Designing an antibody Fv against a UPF0235 protein

The target was UPF0235 protein UW35_C0005G0026, from the bacterial candidate phyla: MTRYTVTVKPKKSQSQVELIDRDHLIVSVKEPPVDGRANSGVIIALAKHFSISPNKINIVSGFTSRVKIVEIND

The starting antibody Fv had these heavy and light variable domains: VH: QITLKESGPTLVKPTQTLTLTCTFSGFSKDITDVLDSWIRQPPGKALEWLASIDQFDNKNYNPSLKSRLTVTKDTSKNQVVLTMTNMDPVDTATYYCARMLGPELVYWGQGTLVTVSS VL: DIQMTQSPSSLSTSVGDRVTITCRASQDVRKELAWYQQKPGKAPKLLIYDATSLQSGVASRFSGSGSGTDFTFTISSLQPEDVATYFCQQYHEFPYTFGQGTKLEIK

Computed backbone of the complex, before any changes:
């Protein structure tokens, strides 16, 4: 189980994940749906990046914030 | 007509397992970033968060109760279920379910009183 | 875990008075703090989110301020319908935690 600090940035095209430090990721996501937040986009992008299931990616801090702590459990 | 409704037994004997179901109605099928939670409130006391489950089945539990709690969901029925084992009279409380879609979009059920008594 | 310490635990004051309730988090919660009103037999009602933002449909006499660890909830002019218990809640990190509540009464 590894913790990352995730900084979320908006992006117009496809989502990106960029490791900028041992434990800090920048996750760029498309604009969220009208009623949603970027959390689904963040989890999906990280799942693809790490090649793991979305249920292994737990936002433990900052659920409503652009700066999040994410636990990867795999 | 957004509603959340808790259902389950209102009286439970000590040592029994409590199962509560929250049924969600009226939400758009397009919602994302869902966090569903169970919270309880003993009579006259503070609210206590028990468990949460997100749309990807990530689960988080109150550490002091983690060994007794299980939260699951059934998206086909629009339901979230809490199971709490080994009930004790100190667990007597009103149990609420809640859904958070954002900091300003928080929906609570009406609550159900569960009494734990011999 | 982040402990939420709320003060005072009860308050009795007069209609028209200014009411101030404080909440302290044991760790930085940024602005991820809500204030709730709860009347007997009812679920909590969200008044303030993100520490300072007034929920839609909530009277403008209610306000919140602060960030980090120290938060204040204010009723600028107490009305009879404001008799209730008020709670803060942090939603910064799991486990989510609540203040013990402030019971507000009119004398």
């Amino acid at each position: 189980m590894t913790r990352y600090t995730v900084t979320v940035k908006p992006k117009k095209s496809q989502s990106q994940v960029e490791l900028i430090d041992r434990d800090h990721l920048i996750v760029s996501v498309k604009e969220p749906p009208v009623d949603g937040r970027a959390n689904s986009g963040v989890i999906i992008a990280l799942a693809k990046h790490f090649s793991i299931s979305p249920n292994k990616i737990n936002i433990v801090s900052g659920f409503t914030s652009r700066v999040k702590i994410v636990e990867i459990n795999d | 007509q957004i509603t959340l409704k808790e259902s389950g037994p209102t009286l439970v004997k000590p040592t029994q397992t409590l199962t509560l179901t929250c049924t969600f109605s009226g939400f758009s099928k397009d919602i994302t970033d869902v966090l569903d939670s169970w919270i309880r409130q003993p009579p006259g006391k503070a609210l206590e968060w028990l468990a949460s489950i997100d749309q990807f089945d990530n689960k988080n539990y109150n550490p002091s109760l983690k060994s007794r709690l299980t939260v699951t969901k059934d998206t086909s029925k629009n339901q979230v279920v809490l199971t709490m084992t080994n009930m004790d009279p100190v667990d007597t409380a009103t149990y609420y379910c809640a859904r958070m879609l954002g900091p300003e979009l928080v929906y609570w059920g009406q609550g159900t009183l569960v009494t734990v008594s011999s | 875990d982040i402990q939420m310490t709320q003060s005072p635990s009860s308050l009795s004051t007069s209609v028209g008075d200014r009411v101030t309730i404080t909440c302290r988090a044991s760790q930085d919660v940024r602005k991820e703090l809500a204030w709730y009103q709860q009347k007997p037999g009812k679920a909590p009602k969200l008044l303030i989110y993100d520490a300072t933002s007034l929920q839609s449909g909530v009277a403008s006499r209610f306000s919140g301020s602060g960030s980090g660890t120290d938060f204040t909830f204010t009723i600028s002019s107490l009305q009879p319908e404001d008799v209730a218990t008020y709670f803060c809640q942090q939603y910064h990190e799991f486990p989510y935690t609540f203040g013990q509540g402030t019971k507000l009464e009119i004398k």

Binder residues carry H: or L: for the heavy or light chain, and target residues have no prefix. Numbering runs sequentially along each chain rather than following an antibody scheme. Every structure and outcome here came from computation, and no affinity was measured.

The site included a helix bearing Ser40, Ile43 and Ile44, a strand from Ile57 to Ser61, and nearby loops containing Arg37, Pro54, Phe63 and Thr64. The heavy chain covered the helix and the start of the strand, the light chain followed the strand's far end, and both reached Thr64. Each design was made from, and compared with, the best so far, called the working design.

1. H:p.Phe56Asn was inferior by the score. In CDR-H2, the phenylalanine had rested against Ser40, Ile43, Ile44 and Pro54, a largely hydrophobic patch. With asparagine, the model could not place the antibody reliably. A small polar amide was probably a poor substitute for a ring covering that surface.

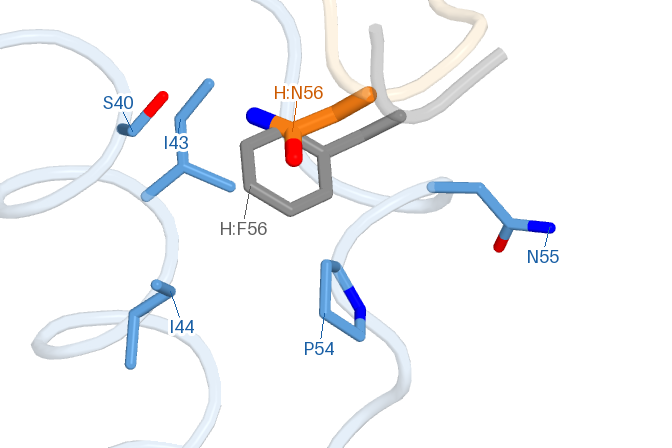
H:p.Phe56Asn is shown near Ser40, Ile43, Ile44 and Pro54, with the old side chain gray, the new one orange and target residues blue. Only one of the repeated predictions is pictured each time, with dashes for its possible hydrogen bonds; the description keeps to bonds found in a majority of the models.

2. H:p.Thr32Ser with L:p.Phe94Tyr left the score about level, and neither swap was kept. H:Thr32 and its replacement only grazed the target. In CDR-L3, L:Tyr94 lay against Val60 and Phe63 but lacked the phenylalanine's backbone hydrogen bond to Val60. Elsewhere, L:Glu32 gained contacts around Phe63 while H:Asp33 lost its bond to Asn39, so gains and losses may have cancelled.

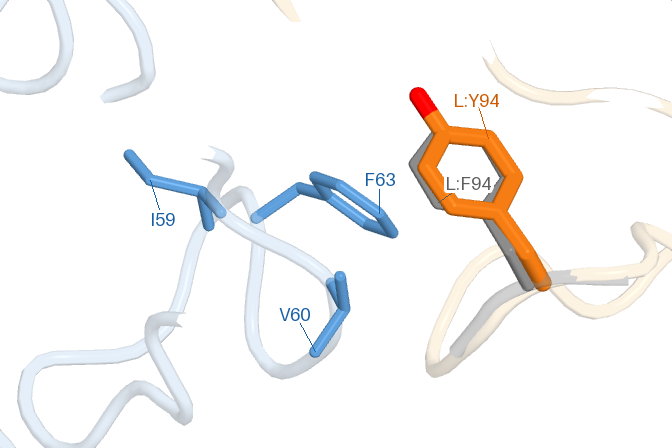
L:p.Phe94Tyr is shown beside Ile59, Val60 and Phe63.

3. L:p.Tyr91Gln made binding less likely, by the model. The CDR-L3 tyrosine had leaned on Thr64, whereas the variant had no dependable placement. A flexible, polar glutamine may have lacked the ring's ability to pack there or support the loop.

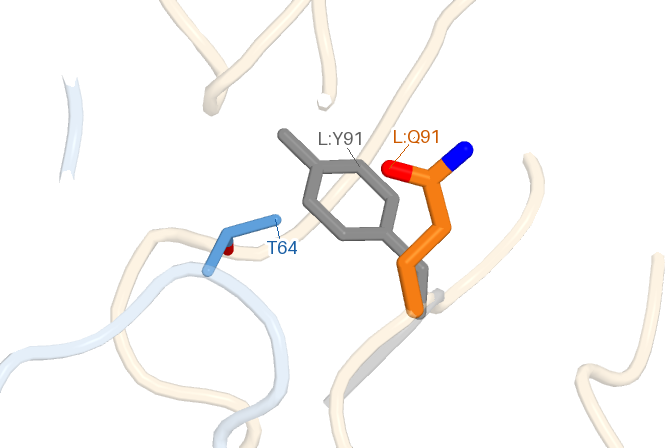
L:p.Tyr91Gln is shown beside Thr64.

4. H:p.Phe56Asn with L:p.His92Tyr scored as inferior. Besides removing the ring from the helix patch, this replaced a histidine that had hydrogen-bonded to Ser61 and, backbone to backbone, to Gly62. The new arrangement was uncertain. Since the asparagine had already been unfavorable alone, the tyrosine's own effect remained unknown.

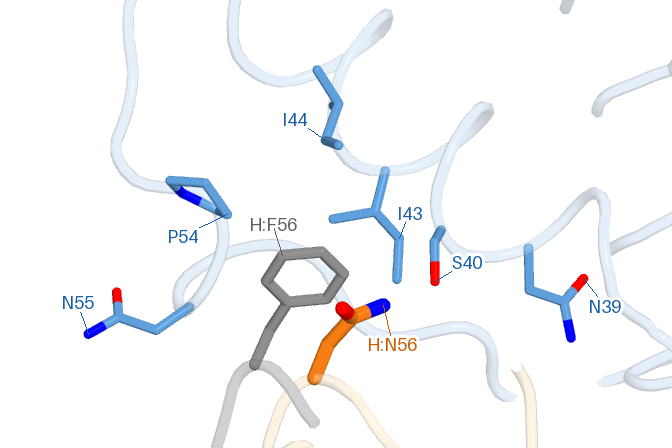
H:p.Phe56Asn is shown among Asn39, Ser40, Ile43, Ile44 and Pro54.

5. H:p.Leu35Val with H:p.Phe56Leu was far less likely to bind, by the model. H:Leu35 had touched Phe63, and H:Phe56 the helix patch. Both replacements were hydrophobic but smaller, suggesting that reach and shape mattered too. No trustworthy complex emerged, and the loss could not be divided between the swaps.

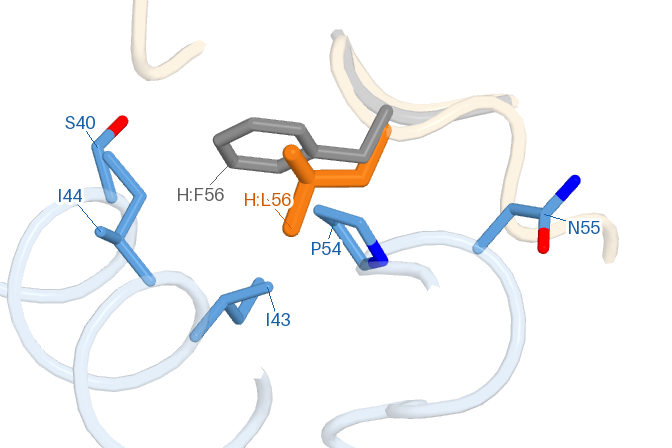
H:p.Phe56Leu is laid onto the earlier design's pose near Ser40, Ile43, Ile44 and Pro54.

6. H:p.Phe56Asn with L:p.Arg30Glu proved far inferior by the score. The CDR-L1 arginine had hydrogen-bonded to Ser65 and the Val67 backbone. Glutamate is shorter, oppositely charged and unable to donate such bonds. That might explain a larger drop than with the asparagine alone, although the variant's contacts were too uncertain to read.

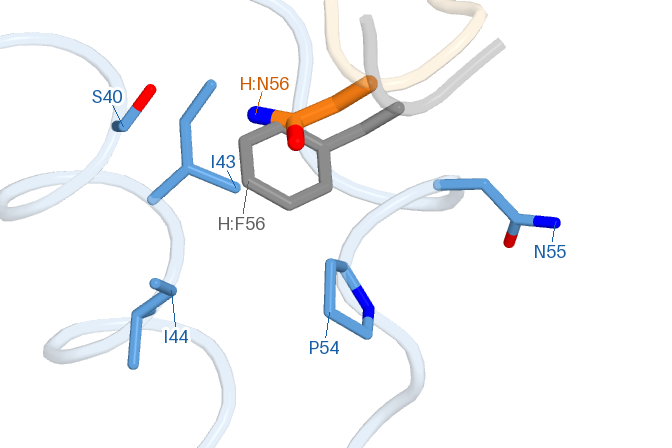
H:p.Phe56Asn is shown with Ser40, Ile43, Ile44, Pro54 and Asn55.

7. L:p.Tyr96Phe was superior by the score and became the working design. The CDR-L3 tyrosine had only brushed Phe63, while phenylalanine packed against it. Removing the hydroxyl plausibly let the rings meet more comfortably. L:Glu32 also gained contacts from Gly62 to Thr64, though H:Leu35 left Phe63 and H:Asp33 lost bonds to the Arg37 and Ala38 backbone.

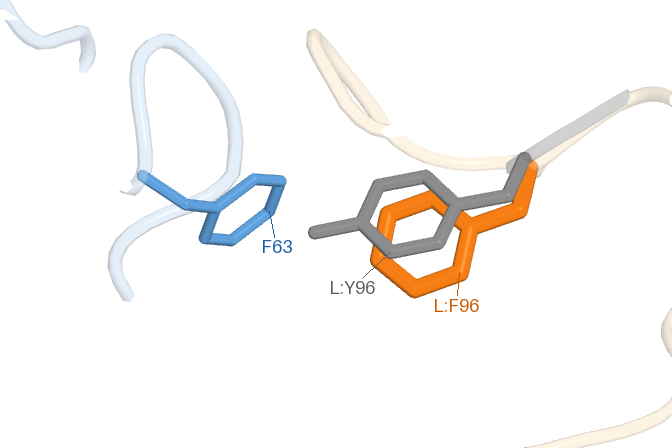
L:p.Tyr96Phe is shown beside Phe63.

8. H:p.Pro103Leu made little difference to the score and was not kept. The CDR-H3 proline had contacted Asp35 and Thr64, and leucine contacted Phe63 and Thr64. Exchanging one neighbor for another was apparently an even trade.

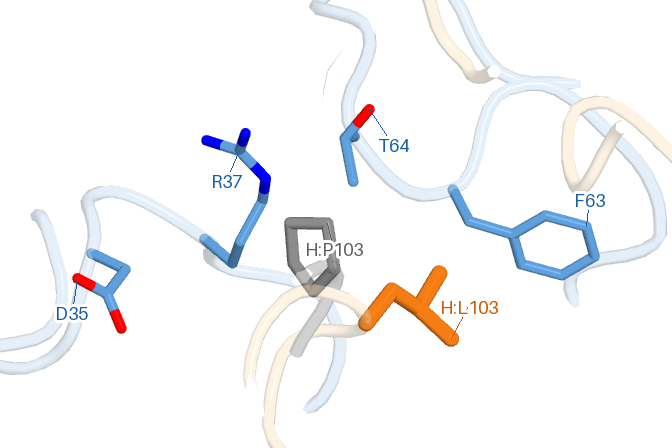
H:p.Pro103Leu is shown among Asp35, Arg37, Phe63 and Thr64.

9. H:p.Leu105Glu with L:p.Tyr91Phe made binding far more likely, by the model, and both entered the working design. Neither residue at H:105 held a steady target contact, and either ring at L:91 only skimmed Phe63 and Thor64. Elsewhere, L:Asp50 gained a hydrogen bond to Thr64 and L:Arg30 settled against Ser65, while L:Glu32 stopped packing against Thor64. The swapped residues' own contacts did not explain so large a gain, and neither swap was tested alone.

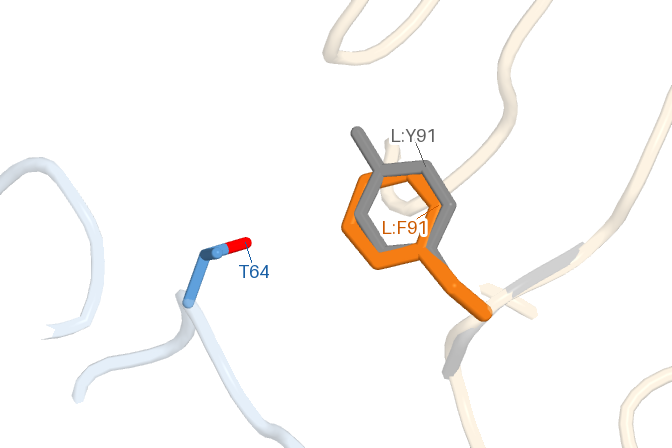
L:p.Tyr91Phe is shown next to Thr64.

10. H:p.Asn58Ile with L:p.Phe91Tyr came out far inferior by the score. In CDR-H2, H:Asn58 had hydrogen-bonded to the backbone of Pro54 and Ile57 and lain against the target's Asn55 and Asn58. An isoleucine side chain cannot make those bonds, and the tyrosine undid part of the previous step. Either could have hurt, and the model found no convincing placement.

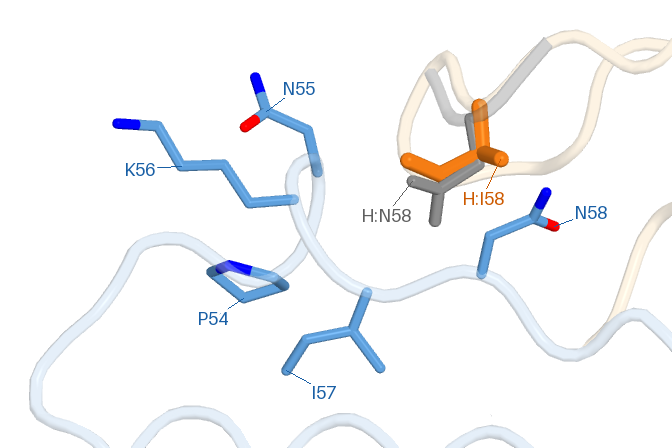
H:p.Asn58Ile is shown along the target stretch from Pro54 to Asn58.

11. H:p.Phe56Asn with L:p.His92Tyr, now on the updated working design, was far less likely to bind, by the model. The original residues had still engaged the helix patch and Ser61 and Gly62, respectively, and again the variant's position was unresolved. Improvements elsewhere evidently could not make up for this pair.

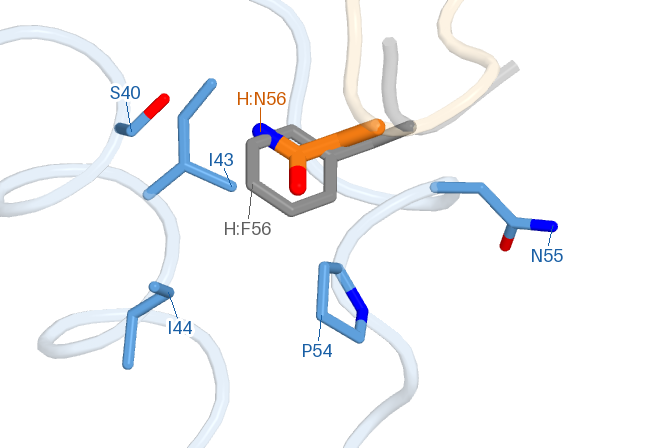
H:p.Phe56Asn is shown near Ser40, Ile43, Ile44 and Pro54.

12. H:p.Asn58Ala with H:p.Lys59Ala gave an inferior score. H:Ala58 still touched Asn55 but lost the bonds to Pro54 and Ile57 and the packing against the target's Asn58. Position H:59 was marginal with either side chain, and some contacts with Ser40 and Ser65 disappeared elsewhere. The missing amide seemed the likelier cause, though it was not isolated.

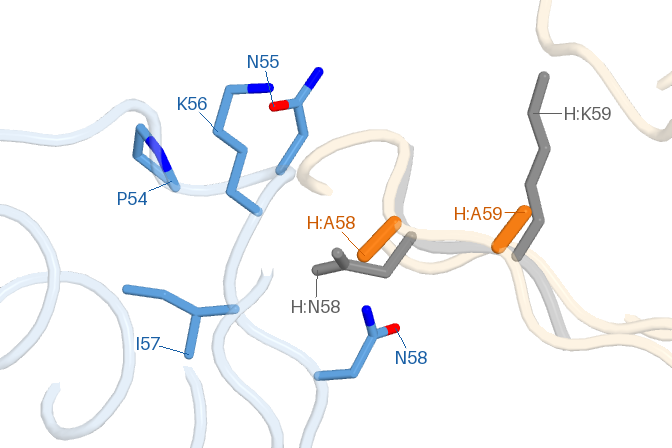
H:p.Asn58Ala and H:p.Lys59Ala are shown beside the target's Pro54 to Asn58.

13. H:p.Gln55Glu was more likely to bind, by the model, and was carried forward. The CDR-H2 glutamine had hydrogen-bonded to Ser40 in the starting complex but by now scarcely reached it. Glutamate made that bond, perhaps because a carboxylate is a strong acceptor for a serine hydroxyl. H:Asp33 regained its bond to the Ala38 backbone while losing packing against Ser40.

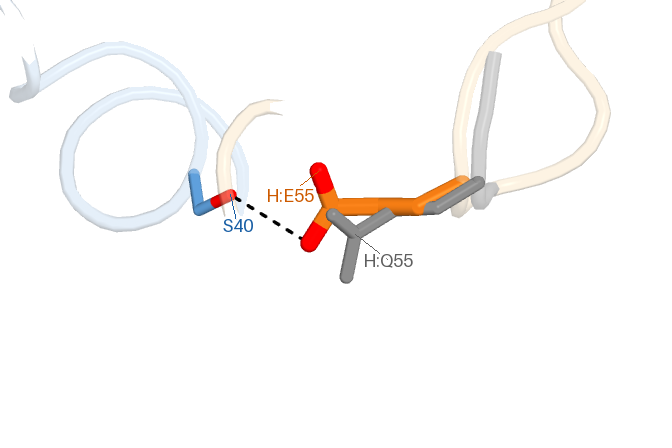
H:p.Gln55Glu is shown beside Ser40.

14. H:p.Asn60Ser with H:p.Glu104Trp was inferior by the score. Serine preserved the hydrogen bond to the target's Asn58. In CDR-H3, H:Glu104 had formed a salt bridge with Arg37 while sitting near the like-charged Asp35, whereas tryptophan merely grazed Asp35 and Gly36. The lost bridge, the added bulk or the shorter serine could each have contributed.

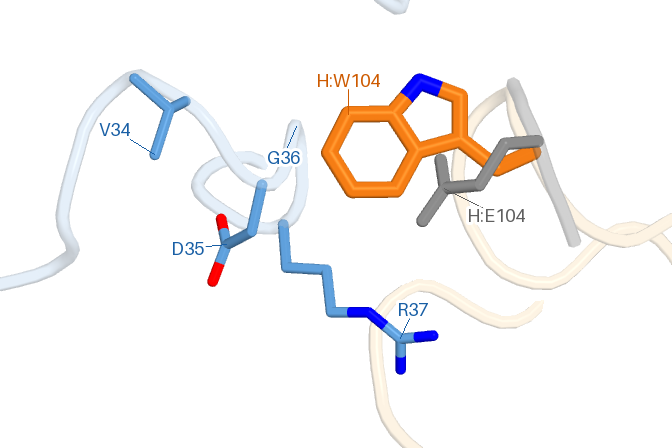
H:p.Glu104Trp is shown near Val34, Asp35, Gly36 and Arg37.

15. H:p.Gly102Ala with H:p.Glu104Ala scored about the same as the working design, which stayed unchanged. Position H:102 remained at the fringe of Arg37, and H:Ala104 had no lasting target contact. Losing the attraction to Arg37 may have been offset by relief from Asp35's repulsion. This suggested that the missing salt bridge alone did not explain design 14.

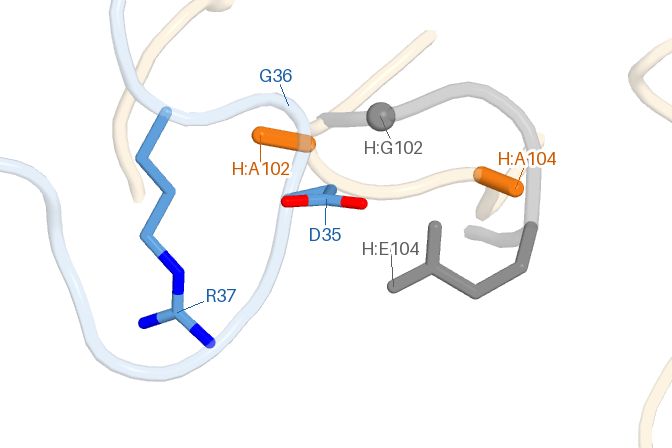
H:p.Gly102Ala and H:p.Glu104Ala are shown with Asp35, Gly36 and Arg37.

16. L:p.Phe94Tyr alone was about as likely to bind, by the model, and was not retained. Both rings lay against Val60 and Phe63, and both residues made the backbone hydrogen bond with Val60. The extra hydroxyl seemed to be tolerated without adding anything.

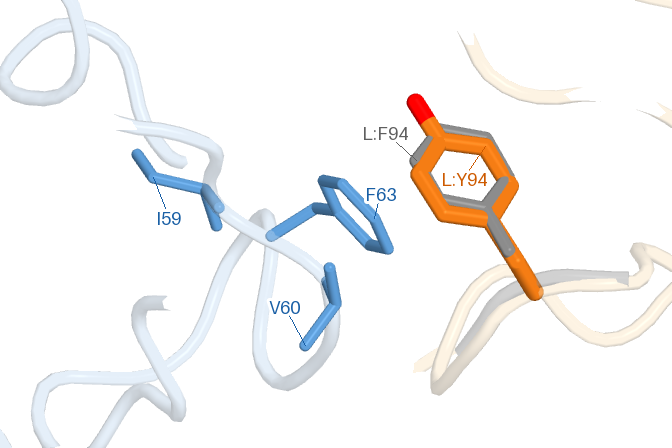
L:p.Phe94Tyr is shown with Ile59, Val60 and Phe63.

17. With L:p.Phe94Leu, the design became inferior by the score. Leucine kept the backbone bond and the contact with Phe63 but no longer packed against Val60. Together with the tolerance for tyrosine, this suggested that spanning both target side chains took the reach of an aromatic ring.

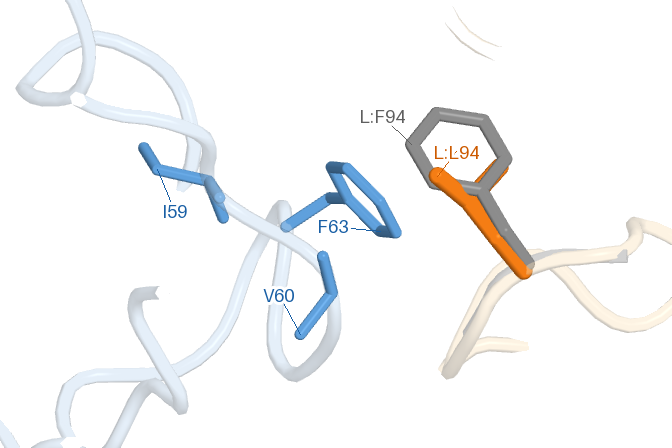
L:p.Phe94Leu is shown near Ile59, Val60 and Phe63.

18. H:p.Phe56Trp left the antibody far less likely to bind, by the model. Tryptophan still met Ser40, Ile43 and Pro54 but lost Ile44, and nearby H:Asn58 lost its bond to the Pro54 backbone. The larger ring probably fitted the patch poorly and disturbed its neighbor.

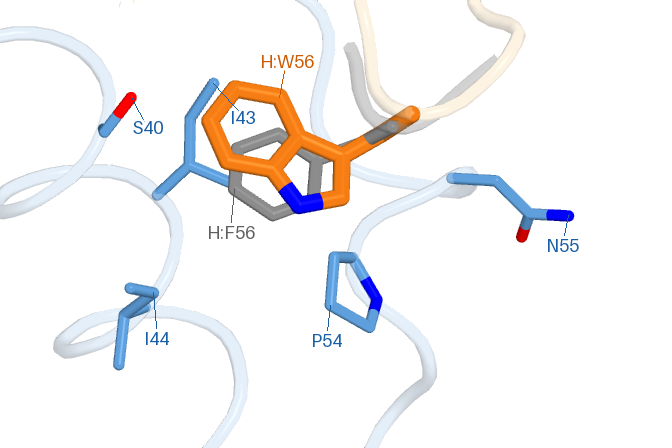
H:p.Phe56Trp is shown among Ser40, Ile43, Ile44, Pro54 and Asn55.

The best overall was design 13, far superior to the start by the score and with a confidently predicted interface. It carried H:p.Gln55Glu, H:p.Leu105Glu, L:p.Tyr91Phe and L:p.Tyr96Phe.

Its sequence was: VH: QITLKESGPTLVKPTQTLTLTCTFSGFSKDITDVLDSWIRQPPGKALEWLASIDEFDNKNYNPSLKSRLTVTKDTSKNQVVLTMTNMDPVDTATYYCARMLGPEEVYWGQGTLVTVSS VL: DIQMTQSPSSLSTSVGDRVTITCRASQDVRKELAWYQQKPGKAPKLLIYDATSLQSGVASRFSGSGSGTDFTFTISSLQPEDVATYFCQQFHEFPFTFGQGTKLEIK

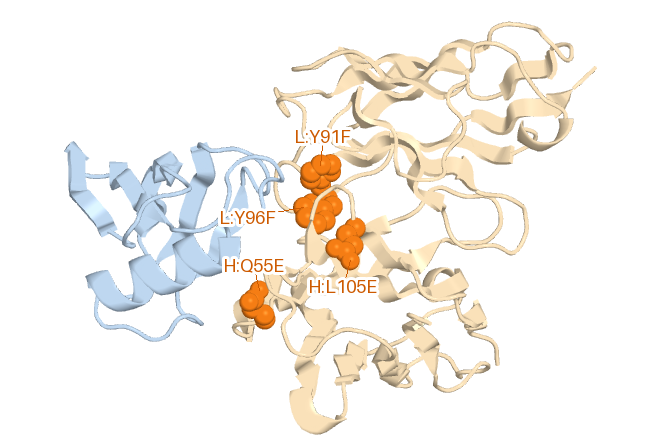
The final complex is shown with the target pale blue, the binder pale orange and side chains that differ from the start as orange spheres.

Against this target, the predictions favored well-fitted aromatic rings on two patches. At Ile43, Ile44 and Pro54, phenylalanine at H:56 outdid every alternative tried, although leucine was tested only alongside another swap. Around Val60 and Phe63, the model preferred phenylalanine at L:96 and accepted phenylalanine or tyrosine at L:94. Beside Thor64, it favored a ring at L:91. Phenylalanine there shared the largest gain with H:Glu105, which formed a salt bridge with Arg37 in the final complex despite having no steady contact when introduced.

Around those rings, the predictions favored polar partners: glutamate at H:55 for Ser40 and, on the evidence of paired swaps, asparagine at H:58 and arginine at L:30 for exposed target backbone. H:Asp33, L:Glu32 and L:His92 also supplied hydrogen bonds, though their individual worth was not tested. CDR-H3 positions H:102 to H:104 tolerated some change without benefit.

By the model, the things to avoid were shrinking or enlarging H:Phe56, giving up the rings at L:91 or L:94 and, less certainly, removing the amide at H:58, reversing the charge at L:30 or placing tryptophan at H:104.